Variants of a minibinder against a Corallococcus DUF4437 domain-containing protein

Target, the DUF4437 domain-containing protein from Corallococcus: MKTLSKFAAALVVVSAFGLATAKGKTEAAAFQQTAYDKLTWTEMMPGGPSVHVLWGDMKKGPYALLMKFPAGFDSGPHTHSADYHGVLVKGRMTNTSDGAAPAGAVEAGSTWDQPGKMVHRNQCAPESECVMLIAQDKPFDFAPAKAK

Starting binder: KGIRALFDGNNQLVEVSTTSDDPRDRRYARRMQRVIRELLEDADEEERRIARMYTYMALFLFLDDDEDLDDEEEDEEFERMLRRLRRAYRDRRR

Computed backbone of the complex, before any changes:
């Protein structure tokens, strides 16, 4: 929800001299919420991941975003330059990383910390799409890698 | 920049094009098309799938160089992206 919200005119109603005028303080557009089915997504590639930025700028950092994988999507082995932190919001995923013991699929609510420069792979189970929250201090990037 | 890549059902590159009126963007699309075609020469199907993925990721990362880049800096970023693309393809062969 980075797009500037259009303020609802949620006004503090204070009418000192209540002319039918501006009534209060600055527009309190602080609270915003978006139902899941109303989120907008930017595709990173056709038939692949898409993102919804929550805050920040993924090309500069820091940022947090939701990333959506289609059901069955497999990132293949790859790296990022910097560490990122993930939380699975929806679906079932298997996340593997060089140097870590293999683990089975995880469910929504699960978290992981992915070291930068380490080859890893993210696989969304075929039963439904997967959505994860990604937080990172540095810019997003991606480099394919060879599995070891 | 509006730069897009189109692949056919065999993951061969059909074209890299742009909807932009900017001659620089047209040059970028043309150069990228040539580079990707070189990388796909003699590529097997798996290599073509990887190249397709890498192409889309490279485009995603390149396409927004808003406020702080002048033309020369943008050209340099583009050329750096192309060098990364070539290197990734070669490293896959190790």
């Amino acid at each position: 929800m980075k797009t500037l919200s259009k303020f609802a005119a949620a006004l503090v109603v204070v009418s000192a001299f209540g002319l039918a005028t501006a009534k209060g303080k600055t527009e309190a557009a602080a609270f915003q919420q978006t139902a899941y089915d109303k989120l907008t997504w930017t595709e990173m590639m056709p038939g692949g991941p898409s993102v919804h930025v929550l805050w920040g700028d993924m090309k500069k950092g820091p940022y947090a975003l939701l990333m959506k994988f289609p059901a069955g999507f497999d990132s293949g082995p790859h790296t990022h330059s910097a560490d990122y932190h993930g939380v699975l919001v929806k679906g079932r995923m298997t996340n593997t990383s060089d140097g870590a013991a293999p683990a089975g699929a995880v469910e929504a609510g699960s978290t992981w910390d992915q070291p930068g420069k380490m080859v890893h792979r993210n696989q969304c189970a075929p039963e439904s799409e997967c959505v994860m929250l990604i937080a990172q201090d540095k810019p997003f990037d991606f480099a394919p890698a060879k599995a070891k | 920049k509006g730069i897009r890549a189109l692949f056919d059902g065999n993951n061969q590159l059909v074209e890299v094009s742009t909807t932009s009126d900017d001659p620089r963007d047209r040059r970028y699309a043309r150069r990228m098309q040539r580079v990707i075609r070189e990388l796909l020469e003699d590529a097997d199907e798996e290599e073509r799938r990887i190249a397709r993925m890498y192409t889309y990721m490279a485009l995603f990362l390149f396409l927004d160089d808003d406020e702080d880049l002048d033309d020369e800096e943008e050209d340099e970023e583009f050329e750096r992206m192309l060098r990364r693309l070539r290197r990734a393809y070669r490293d896959r062969r190790r």

The structures and binding effects described here were predicted by a model, and experiments might show otherwise.

1. R93->E left predicted binding unchanged. In the binder's third helix, R93 had made no lasting contact with the target. The pose shifted and E93 formed a backbone hydrogen bond to target K146, apparently to no net benefit. The starting binder remained the best design so far.

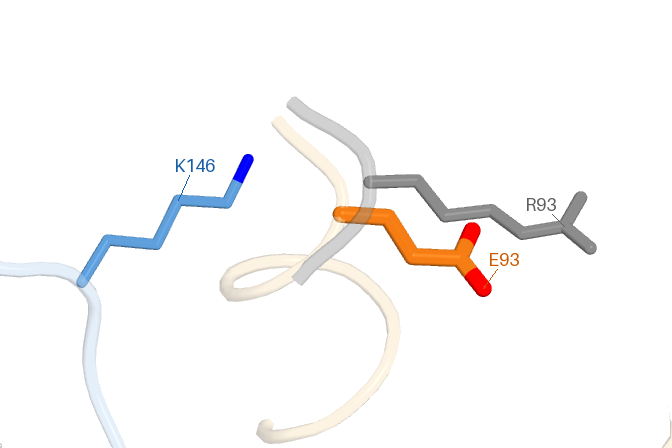
R93->E beside target K146, with the old side chain in gray, the new one in orange and target residues in blue. Throughout, dashed lines are the polar contacts of just the one model drawn; the text counts only contacts that most of the models share.

2. Y54->L/R92->Y was predicted to improve binding greatly. In the second helix, L54 lay against target P144, as the tyrosine had. In the third, R92 had only grazed target K146, whereas Y92 covered P144, A145 and K146, a loop stretch plausibly suited to a flat ring. The pose shifted, and binder F60 also reached target T42 and V51. The gain could not be divided between the changes, and both were carried forward.

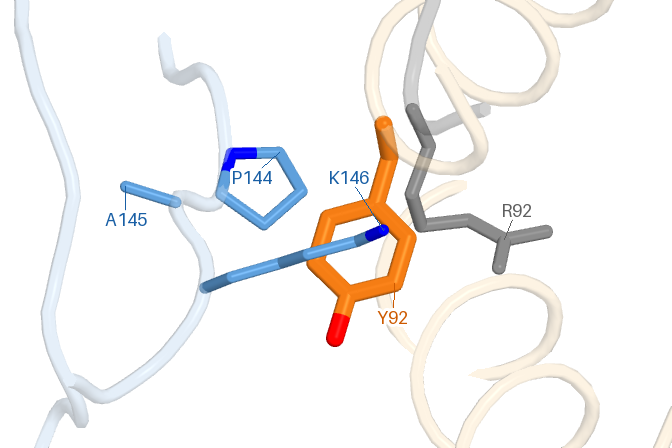
R92->Y with target P144, A145 and K146, the old binder superimposed on the new pose.

3. F60->W/E77->Q gave a poorer predicted binder than the best design so far. F60, in the second helix, had nestled among target T42, E43, M44, V51 and M58; tryptophan lost T42 and E43. In the third helix, Q77 gave up the salt bridge to target K59. Either an ill-fitting larger ring or the missing charge could have been responsible, and neither change was kept.

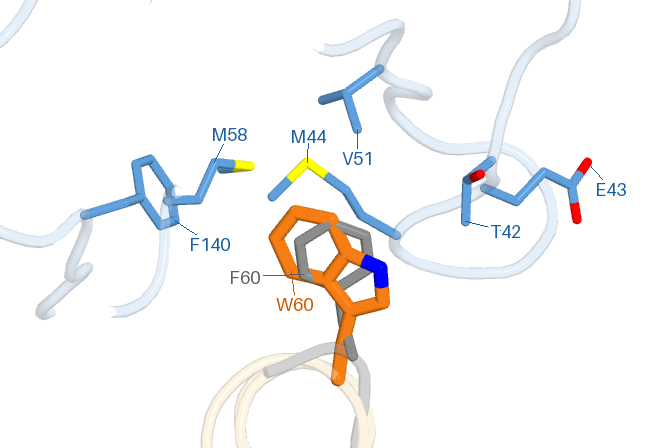
F60->W among target T42, E43, M44, V51, M58 and F140.

4. The A88->V mutant was expected to be a stronger binder. Alanine at this third-helix position had no consistent partner, but valine reached target A143. Its added methyl groups probably filled a small nonpolar gap, one helical turn from binder Y92. This became the best design so far.

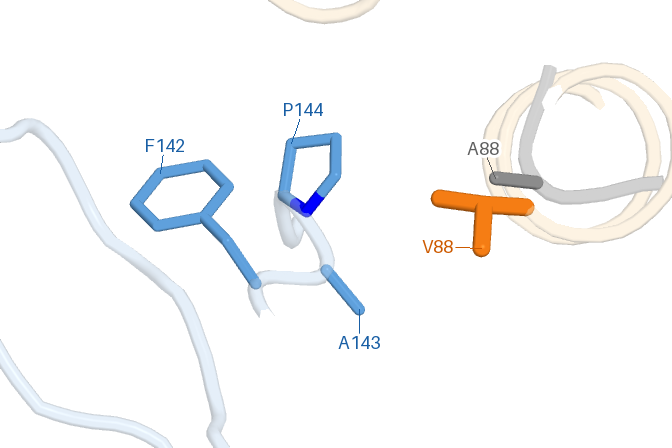
A88->V facing target F142, A143 and P144.

5. With D66->E, predicted binding was unchanged. D66, in the loop after the binder's second helix, had stayed clear of the target. The longer glutamate carried the same charge and merely brushed target G56, presumably too lightly to matter. D66 was retained.

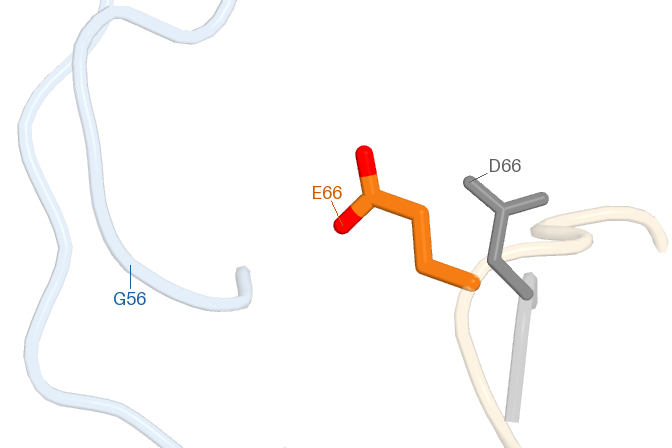
D66->E near target G56.

6. Y92->K was predicted to impair binding severely. The tyrosine had spanned target P144, A145 and K146. In a shifted pose, lysine touched target A143 and P144 and hydrogen-bonded to the P144 backbone, while binder M57 gained contact with target M44. A flexible, charged chain seemed a poor substitute for the broad face of a ring, and Y92 stayed.

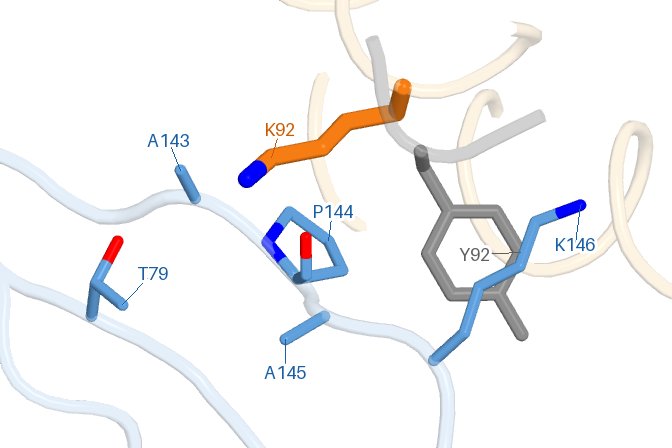
Y92->K with target T79 and A143 through K146.

7. F60->I produced a much poorer predicted binder. Phenylalanine had contacted target T42, M44, V51 and M58, of which isoleucine kept only M44. The pose moved, bringing binder D64 against target A22 and into a backbone hydrogen bond with target K59. Hydrophobicity alone appeared insufficient, since the shorter, branched side chain lacked the ring's reach. The change was dropped.

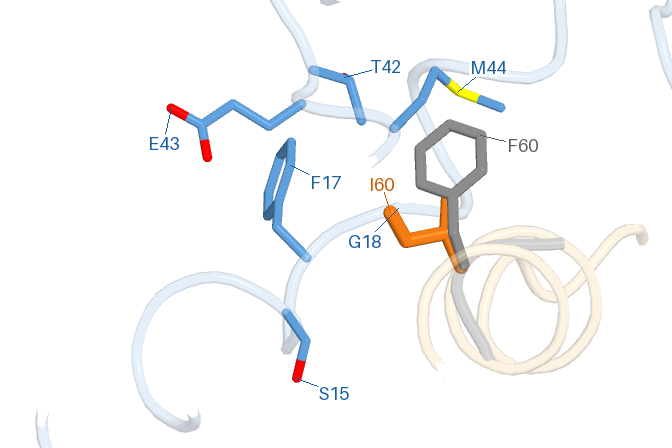
F60->I with target S15, F17, G18, T42, E43 and M44, the old binder superimposed on the new pose.

8. Y56->Q/E77->P reduced predicted binding. In the second helix, Q56 still met target M45 and P46, though with a polar amide in place of an aromatic ring. P77 lost the salt bridge to target K59, and proline may also have disturbed the third helix. Elsewhere, binder E67 lost its bridge to target K60, and binder M57 reached target F140. Either change could have caused the decline, and both were discarded.

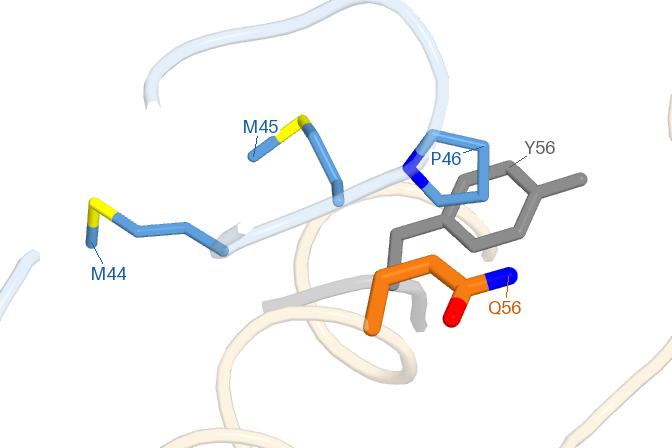
Y56->Q beside target M44, M45 and P46.

9. D65->Q made no appreciable difference to predicted binding and was not kept. Neither residue at this loop position engaged the target steadily. The salt bridge between binder E77 and target K59 disappeared without evident cost, which suggested that its loss was not the main problem in mutants 3 and 8.

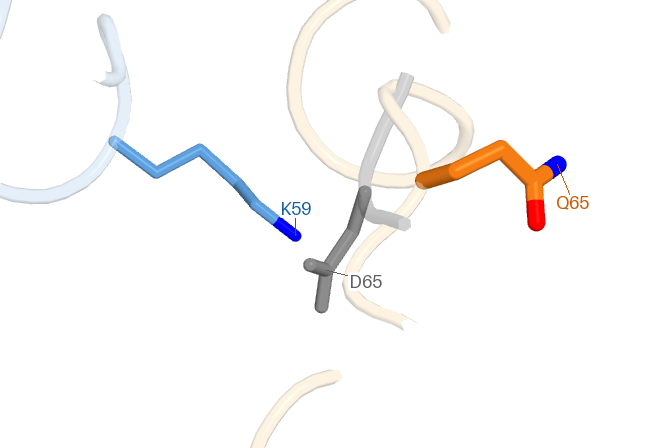
D65->Q near target K59.

10. The E67->D mutant was expected to bind about as well as the best design so far. In the binder's loop, E67 had paired with target K60 while lying near the like-charged target D57. Aspartate kept both relationships and added a salt bridge to target K59. Such pairs often contribute little when exposed to water, which may have applied here. E67 remained.

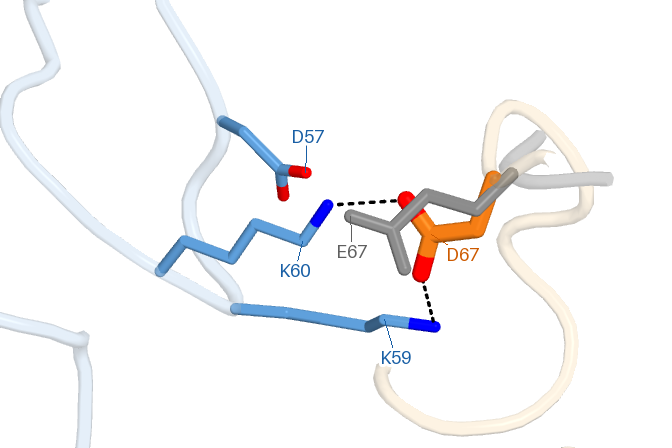
E67->D with target D57, K59 and K60.

11. L54->Y/L61->M was predicted to impair binding. Both changes lay in the second helix. The restored Y54 leaned on target F142, whereas leucine had met P144. M61 kept the contact with target F140 and added M58 and K59. Meanwhile binder M53 parted from target P144, and binder E67 from target K60. Thinner coverage of P144 was one possible cause, but neither change was tested alone. Both leucines were retained.

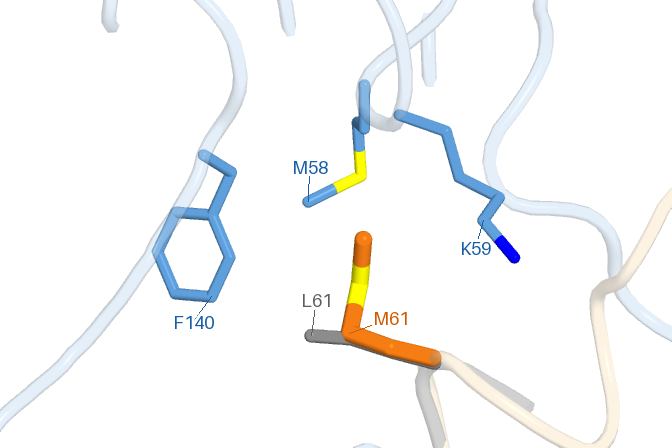
L61->M against target M58, K59 and F140.

12. The M53->W/L61->Y mutant was expected to be a much weaker binder. In the second helix, M53 had rested on target M45, F142 and P144; tryptophan exchanged P144 for F73 and S75. Y61 kept target F140, reached K59 and hydrogen-bonded to the backbone of F140 and D141. Binder M57 also gained target M44 and F140. These mostly added contacts did not explain the result, although the bulkier rings may have fitted poorly. The pair was set aside.

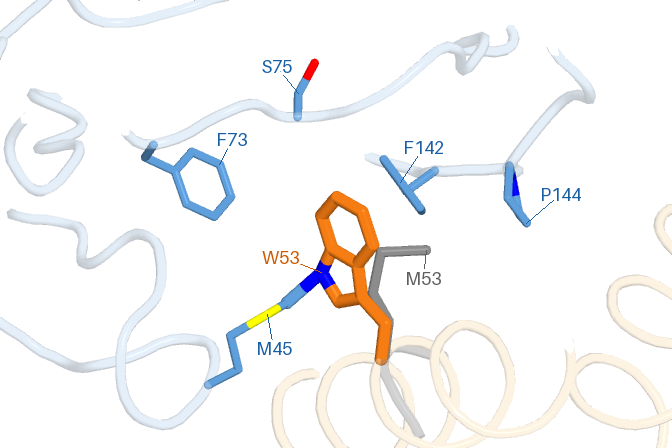
M53->W among target M45, F73, S75, F142 and P144.

13. After R93->Q, predicted binding was essentially the same. Near the binder's C terminus, a glancing contact with target K146 became a backbone hydrogen bond, as unproductive as that in mutant 1. Target K60 also switched its salt bridge from binder E67 to D66, probably an even trade. R93 was kept.

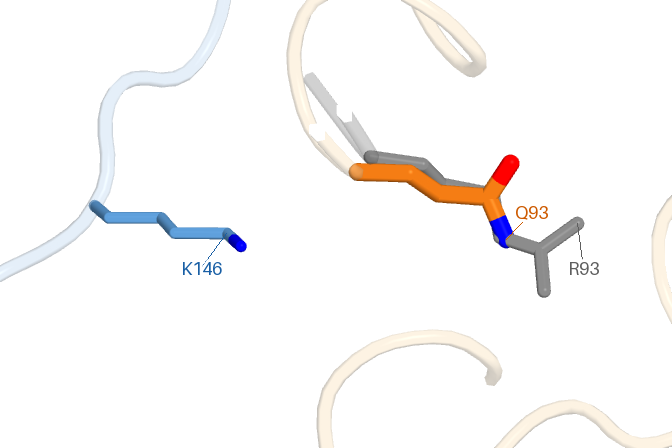
R93->Q beside target K146.

14. D64->M gave a better predicted binder. In the best design so far, this loop aspartate had no stable partner. Methionine settled against target M58, and both it and binder F62 formed backbone hydrogen bonds to target K59. A flexible nonpolar side chain probably extended the hydrophobic patch around binder F60 and helped seat the loop. The change was carried forward.

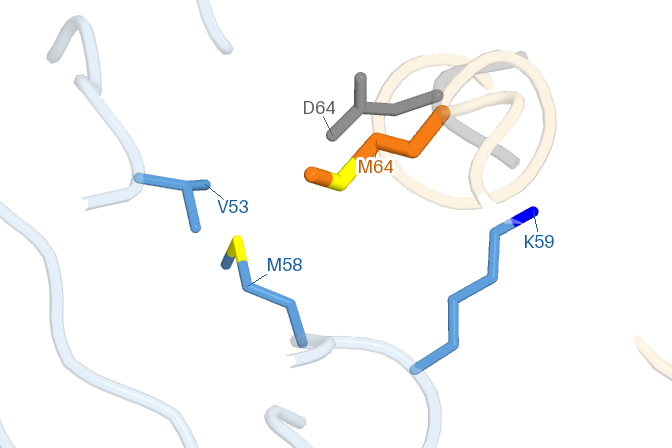
D64->M with target V53, M58 and K59.

15. Predicted binding was reduced by F60->Q/V88->I. Q60 kept target M44 and hydrogen-bonded to the E43 backbone, but lost T42, V51 and M58. I88 touched target A143, as valine had. In the shifted pose, binder F7 and N11 met target P46, binder Y56 hydrogen-bonded to target E43, and binder M53 left target P144. Given mutant 7, losing the ring was the likelier cause, though the effect of I88 was not isolated. Neither change was adopted.

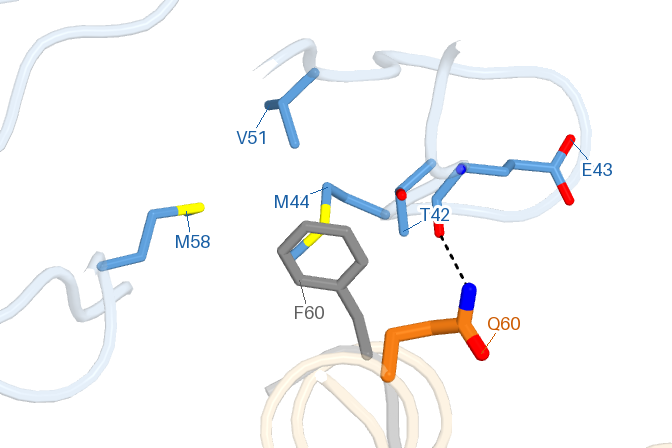
F60->Q among target T42, E43, M44, V51 and M58.

16. Y92->D yielded a far poorer predicted binder and was rejected. Y92 had lain along target P144, A145 and K146, with a backbone hydrogen bond to K146. The mutant could not be placed reliably on the target, so its contacts were unknown. Since both lysine and aspartate fared badly here, loss of the ring seemed more important than the sign of the charge.

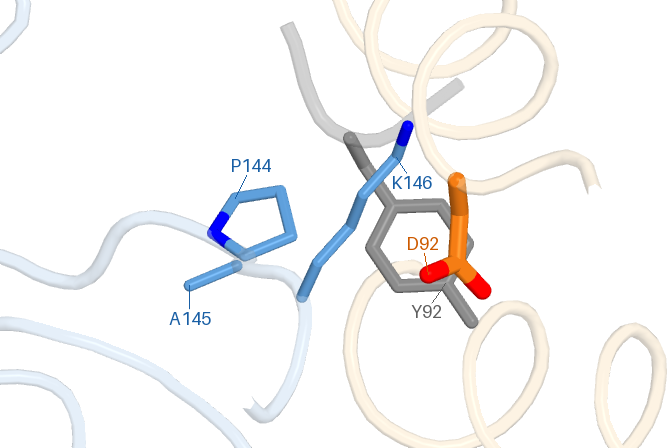
Y92->D with target P144, A145 and K146.

The best design overall was mutant 14, which carried Y54->L/D64->M/A88->V/R92->Y and was a much better predicted binder than the start: KGIRALFDGNNQLVEVSTTSDDPRDRRYARRMQRVIRELLEDADEEERRIARMLTYMALFLFLMDDEDLDDEEEDEEFERMLRRLRRVYRDYRR

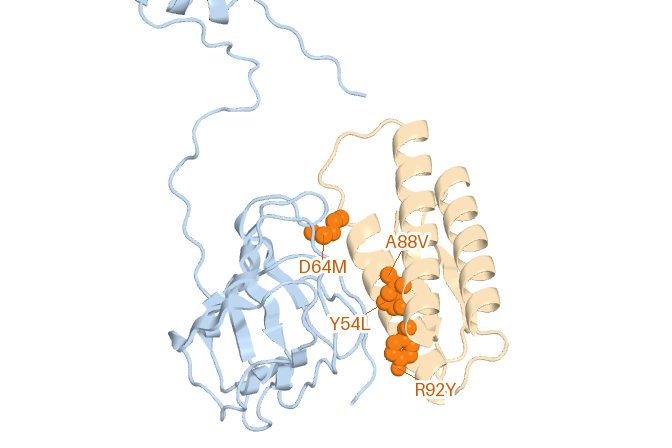
The final complex, with the target in pale blue, the binder in pale orange and side chains that differ from the start as orange spheres.

Against this target, the predictions favored nonpolar side chains of fitting size, laid mostly against loops. The clearest preferences were for two aromatic residues on the binder: F60, between the target's T42 to M44 stretch, V51 and M58, and Y92, along target P144 to K146. Valine at binder position 88 and methionine at 64 each improved predicted binding, apparently by reaching target A143 and M58, respectively. Binder I50, M53, L54, Y56, M57 and L61 covered the target's methionines, prolines and phenylalanines, although none was varied alone, and binder E77 and R84 formed salt bridges with target K59 and D141.

The predictions disfavored isoleucine at binder position 60 and lysine or aspartate at 92. Less certainly, because the changes came in pairs, they disfavored tryptophan or glutamine at 60, bulky rings at 53 and 61, and proline in the third helix. Polar exchanges at 65, 66, 67 and 93 brought no predicted gain, even when they added a hydrogen bond or salt bridge.